# Substitutions in an antibody Fv directed at ribosomal protein bS18

The surface that this antibody Fv covers on bS18, a protein of the bacterial small ribosomal subunit, is made of helical segments and their adjoining loops. It mixes nonpolar side chains with lysines, arginines and acidic residues.

Target sequence: MAKTGYRRFRPRVKVCYFCKEKIEEIDYKDVETLKKFLTPRGKILPRRNTGVCAKHQRQLARAIKRAREMALLPYIVY

Starting Fv: VH: EVQLVESGGGLVQPGGSLRLSCAASGFTFNTYTINWVRQAPGKGLEWVGQIIVWKEISTTHYAESVKGRFTISRDDSKNSLYLQMNSLKTEDTAVYYCARNVFGRHGLTEYWGQGTTVTVSS VL: DIVMTQTPLSLSVTPGQPASISCKSSQSRVDSDGSLYINWVLQKPGQSPQRLIYEASKRDSGVPDRFSGSGSGTDFTLKISRVEAEDVGVYYCMQVPGGWTFGQGTKLEIK

All structures here are computed models, and every binding outcome is predicted from them rather than measured. Binder residues carry the prefix HC (heavy chain) or LC (light chain), while unprefixed residues belong to the target. Numbering is sequential along each chain. Each mutant is made from, and compared with, the best design so far, called the incumbent.

## LC Y54→A and LC P97→N

If the binder takes on LC Y54→A and LC P97→N, its engagement with the target is predicted to be impaired. In CDR-L3, LC P97 rests against E69 and M70, whereas asparagine only grazes E69. The framework position LC 54 has no stable target contact in either form. LC R29 gains a salt bridge to E69, but CDR-H3 loses hydrogen bonds to K29 and T33. The decline cannot be assigned to either substitution, and neither is kept.

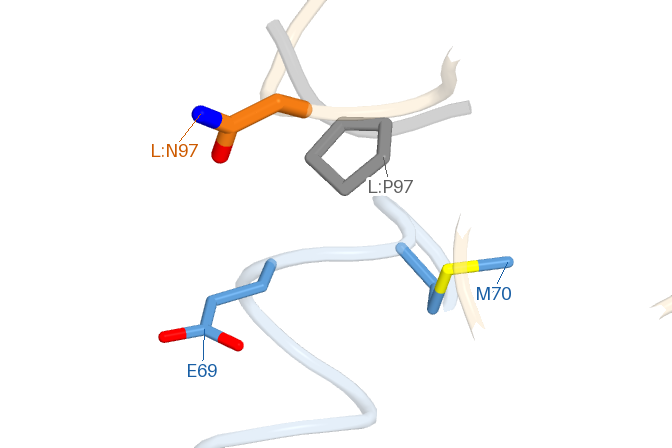
LC P97→N beside E69 and M70, with the old side chain in gray, the new one in orange and target residues in blue. Dashes in these pictures mark polar contacts in a single prediction; the description keeps to bonds found in a majority of the models.

## HC T33→Y and HC G104→D

If HC T33→Y and HC G104→D are introduced, binding is expected to weaken. In CDR-H1, tyrosine trades the threonine's hydrogen bond to the A71 backbone for packing against A71 and L72. In CDR-H3, aspartate lacks the glycine's backbone hydrogen bond with K29, and the adjacent HC R105 loses its polar links to D30 and T33. Either substitution could be responsible, and the incumbent stands.

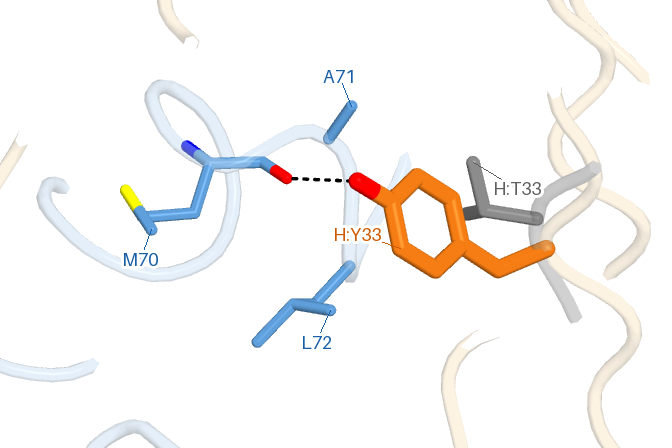
HC T33→Y with M70, A71 and L72.

## LC Y54→F

With LC Y54→F on the binder, predicted affinity roughly matches the incumbent's. The framework tyrosine has no persistent contact, and phenylalanine merely brushes K29, so the hydroxyl appears dispensable. HC R105 again loses its bonds to D30 and T33, which suggests that they contribute little. The mutant is not adopted.

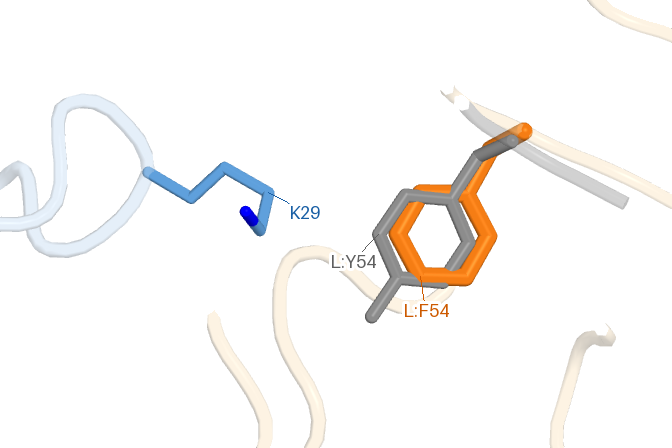
LC Y54→F near K29.

## HC I52→W

Once HC I52→W is introduced, the Fv becomes a far weaker binder in the model. This CDR-H2 isoleucine fits against A71, L73 and P74. Tryptophan instead contacts L72, L73 and P74 and hydrogen-bonds to the L72 backbone, while HC W54 loses L73 and HC R105 loses its polar contacts. The large indole probably disturbs a closely fitted nonpolar patch, and isoleucine is retained.

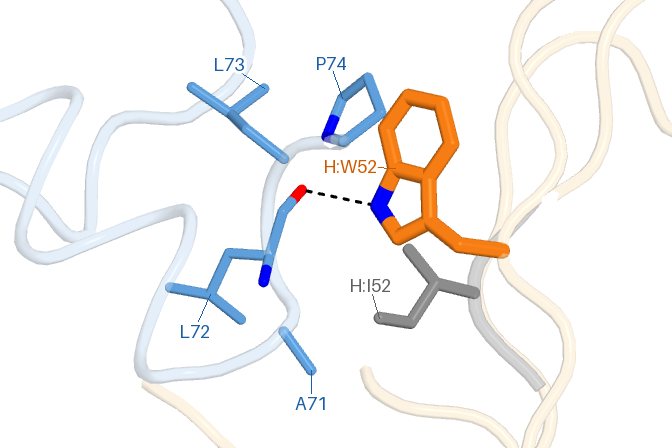
HC I52→W with A71, L72, L73 and P74.

## LC D33→S

Introducing LC D33→S yields no appreciable shift in predicted binding. The CDR-L1 salt bridge to R66 becomes a hydrogen bond, and HC G104 loses its backbone bond with K29. A neutral polar partner seems to serve R66 about as well as a charged one. The incumbent is unchanged.

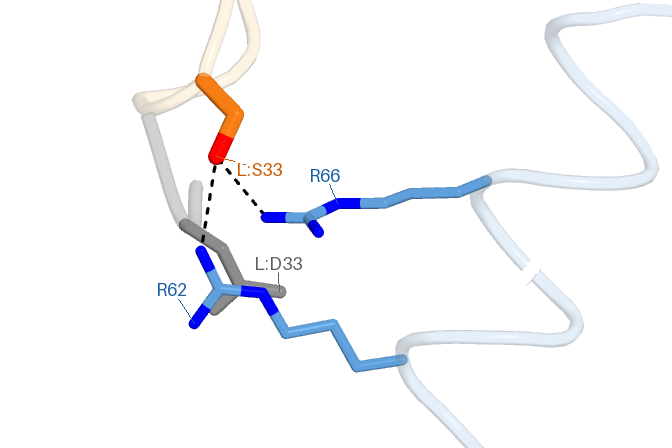
LC D33→S with R62 and R66, the old binder superimposed on the new pose.

## LC P97→A

The finding for LC P97→A is that predicted binding holds steady. Alanine gives up the proline's packing against E69 and M70, keeping only a glancing contact with E69, and the bond from HC G104 to K29 is lost. In possible compensation, E69 gains a salt bridge with LC R29 and a backbone hydrogen bond with LC G98. Proline stays, although loss of its packing now looks insufficient to explain the earlier double mutant.

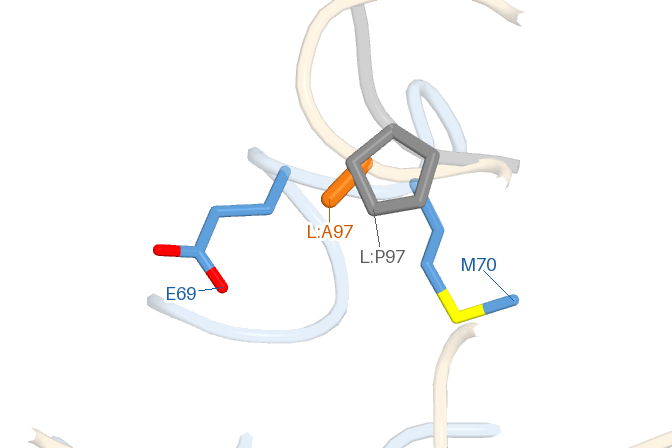
LC P97→A beside E69 and M70.

## LC Y37→R

If the binder takes on LC Y37→R, its modelled engagement is impaired. The CDR-L1 tyrosine hydrogen-bonds to E69 and lies against M70. Arginine scarcely reaches M70 and forms no salt bridge with E69, despite its complementary charge. An aromatic ring seems better suited to this spot, and tyrosine remains.

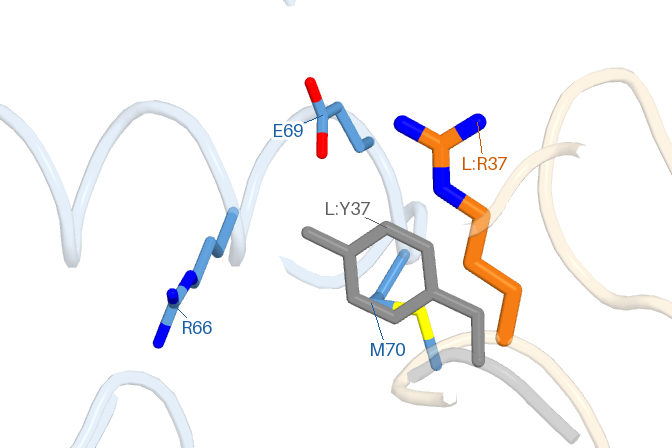
LC Y37→R with R66, E69 and M70.

## LC E55→I

If LC E55→I is introduced, binding is predicted to weaken greatly. The CDR-L2 glutamate packs against Y28, hydrogen-bonds to it and forms a salt bridge with K29. Isoleucine cannot supply these polar interactions, which plausibly accounts for the loss, but the mutant cannot be placed reliably on the target, so its contacts are unknown. It is discarded.

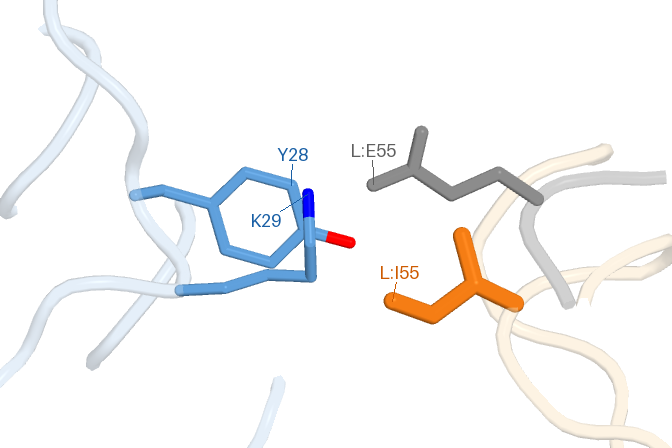
LC E55→I with Y28 and K29.

## HC I57→F

With HC I57→F on the binder, computed affinity rises relative to the incumbent. Isoleucine at this CDR-H2 position contacts V77, and phenylalanine keeps that contact while also reaching R41. The broader packing may explain the gain, which comes despite the loss of CDR-H3 hydrogen bonds to K29 and T33. This mutant becomes the incumbent.

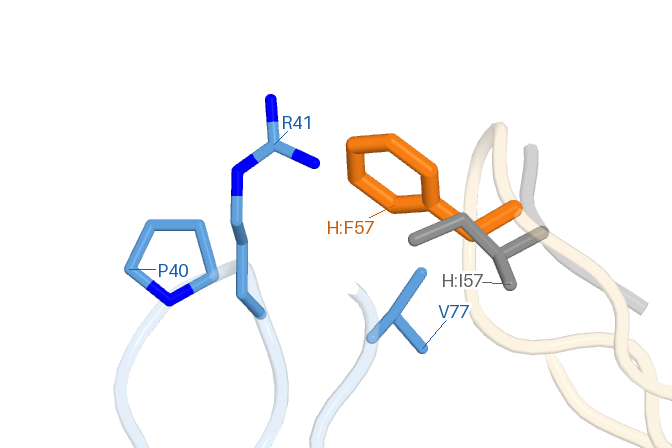
HC I57→F with P40, R41 and V77.

## LC S35→F

Once LC S35→F is introduced, the Fv is predicted to be a tighter binder. The CDR-L1 serine has no lasting target contact, whereas phenylalanine settles against Y28, R66 and M70, probably burying surface that was previously unused. LC D31 also gains a salt bridge to R66. Meanwhile, K29 loses its salt bridge with LC E55 but is relieved of the nearby like charge of LC K58. The substitution is carried forward.

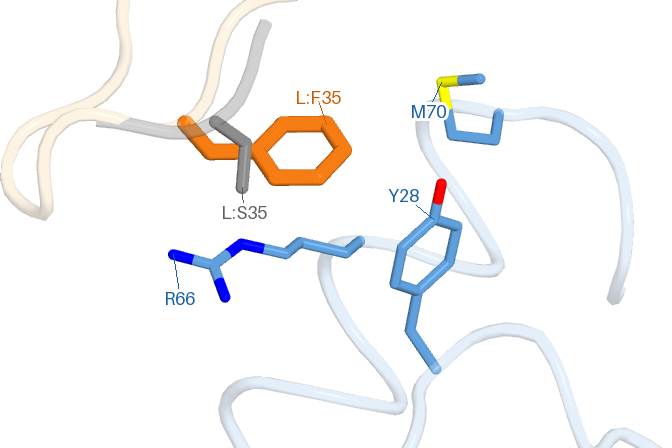
LC S35→F with Y28, R66 and M70.

## LC Y37→F

Introducing LC Y37→F gives essentially no shift in computed binding. In the current incumbent, the tyrosine packs against E69 and M70 without its earlier hydrogen bond, and phenylalanine does the same. HC F29 also picks up a contact with E32. Together with the arginine mutant, this suggests that the ring matters more than the hydroxyl. The incumbent keeps tyrosine.

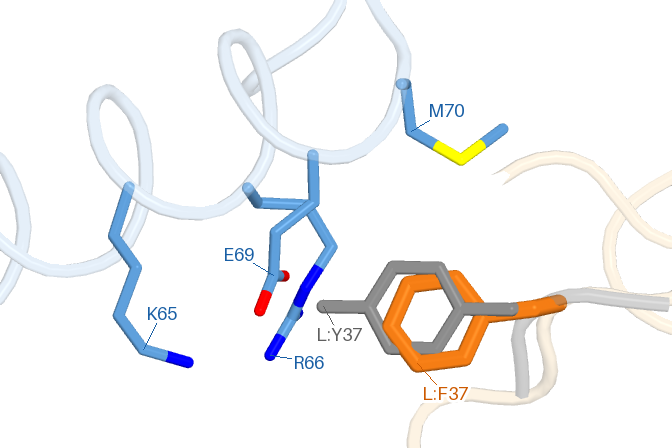
LC Y37→F with K65, R66, E69 and M70.

## LC D33→S alongside LC F35

The result for LC D33→S in this newer background is that modelled binding holds steady. Aspartate now forms salt bridges with R62 and R66, while serine offers only a hydrogen bond to R66. Such charge pairs may gain little over interaction with water. The substitution is again left out.

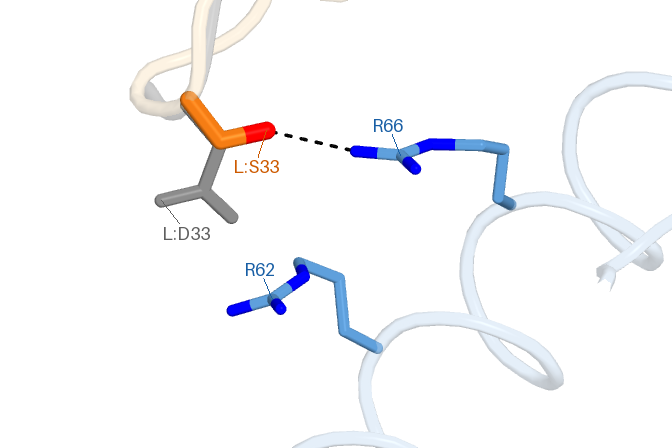
LC D33→S beside R62 and R66.

## HC W54→F and HC F57→I

If the binder takes on HC W54→F and HC F57→I, its engagement is expected to be enhanced. In CDR-H2, HC F54 preserves the tryptophan's packing against K35, L38, P40, L73 and P74, but loses the G42 contact and the hydrogen bond to the P40 backbone. The restored HC I57 touches R41 as well as V77, so reaching R41 does not require phenylalanine. A smaller ring at HC 54 may fit more easily, but the contacts do not explain the gain, and neither substitution is tested alone in this background. The pair enters the incumbent.

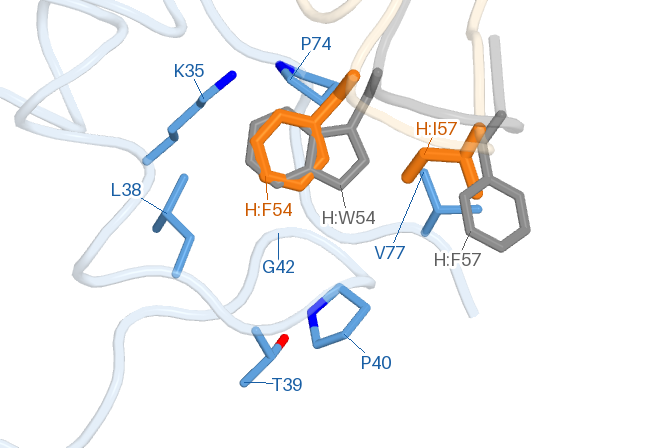
HC W54→F and HC F57→I with K35, L38, T39, P40, G42, P74 and V77.

## HC T33→M and HC F103→Y

If HC T33→M and HC F103→Y are introduced, predicted binding weakens. Methionine touches A71 but loses the threonine's hydrogen bond to its backbone. In CDR-H3, tyrosine keeps the phenylalanine's packing against K29 and D30 and adds a hydrogen bond to D27. Suspicion falls on the lost A71 bond, as it is also missing from the earlier mutant at HC 33, but neither mutant isolates that position. The pair is rejected.

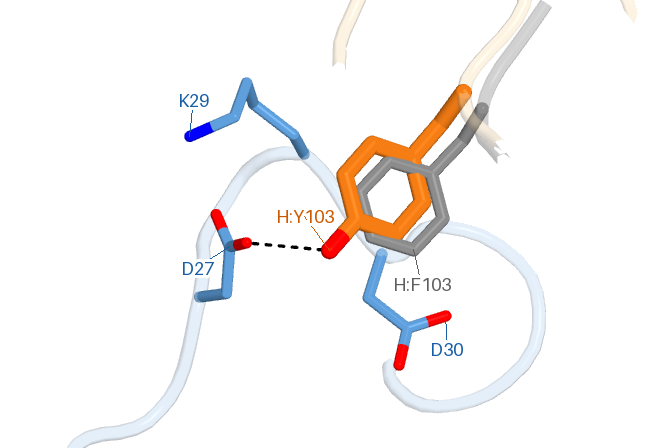
HC F103→Y with D27, K29 and D30.

## HC F103→G

With HC F103→G on the binder, expected affinity is about level with the incumbent's. The ring's packing against K29 and D30 gives way to faint contacts with K29, V31 and E32. HC G104 regains its backbone bond with K29, and HC F54 reaches G42. Either the ring contributes little or these adjustments offset its removal. The incumbent stands.

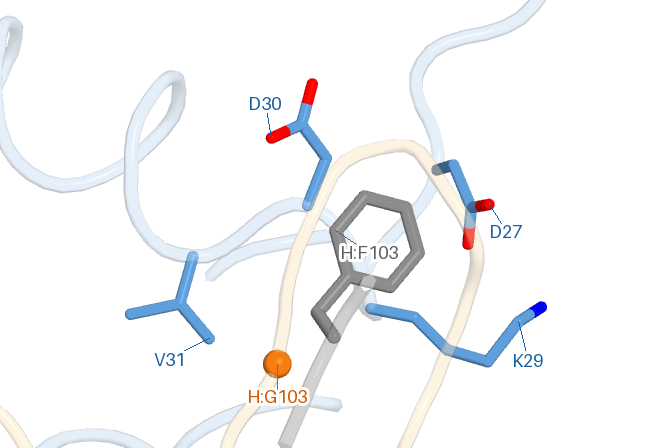
HC F103→G with D27, K29, D30 and V31.

## HC G104→S

Once HC G104→S is introduced, the Fv is predicted to be neither a tighter nor a weaker binder. Neither residue holds a consistent target contact at this CDR-H3 position, although HC F54 gains one with G42. There appears to be room for a small side chain, but the substitution is not kept.

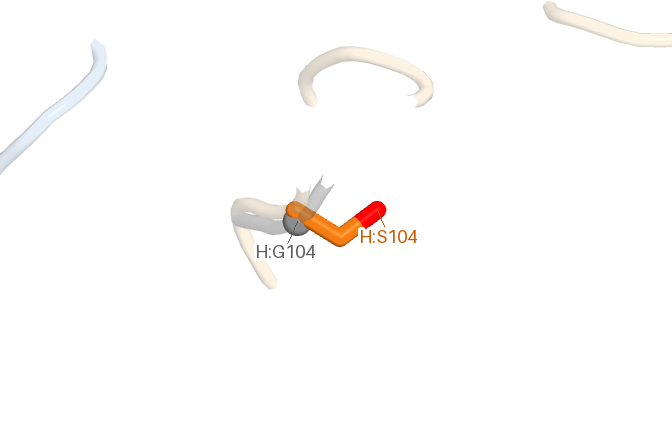
HC G104→S, with no target residue close enough to be drawn.

## The resulting design: HC W54→F and LC S35→F

The best design overall is the incumbent established by HC W54→F and HC F57→I. Because HC 57 has reverted, it differs from the start only by HC W54→F and LC S35→F. It is predicted to bind far better than the starting Fv, and its interface is modelled with confidence.

Final Fv: VH: EVQLVESGGGLVQPGGSLRLSCAASGFTFNTYTINWVRQAPGKGLEWVGQIIVFKEISTTHYAESVKGRFTISRDDSKNSLYLQMNSLKTEDTAVYYCARNVFGRHGLTEYWGQGTTVTVSS VL: DIVMTQTPLSLSVTPGQPASISCKSSQSRVDSDGFLYINWVLQKPGQSPQRLIYEASKRDSGVPDRFSGSGSGTDFTLKISRVEAEDVGVYYCMQVPGGWTFGQGTKLEIK

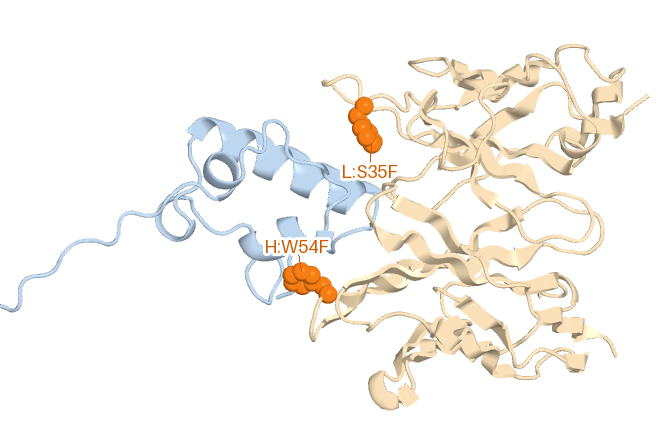
The whole final complex, with the target in pale blue, the binder in pale orange and the side chains that differ from the start as orange spheres.

## What bS18 asks of a binder

On the heavy chain, the predictions favor nonpolar side chains of moderate size in CDR-H2: HC I52 against A71, L73 and P74, and HC F54 against K35, L38, P40, L73 and P74, paired with HC I57 at R41 and V77. More tentatively, they favor a small hydrogen-bonding residue at HC 33 for the A71 backbone.

On the light chain, they favor aromatic rings around M70, with phenylalanine at LC 35 and either tyrosine or phenylalanine at LC 37. They also favor glutamate at LC 55, probably for its interaction with Y28, which persists in the final design while the K29 salt bridge does not.

The salt bridges of LC D33 and the rings of LC P97 and HC F103 can each be given up at little predicted cost. The substitutions to avoid most clearly are a bulky tryptophan at HC 52, a nonpolar isoleucine at LC 55 and an arginine in place of the ring at LC 37.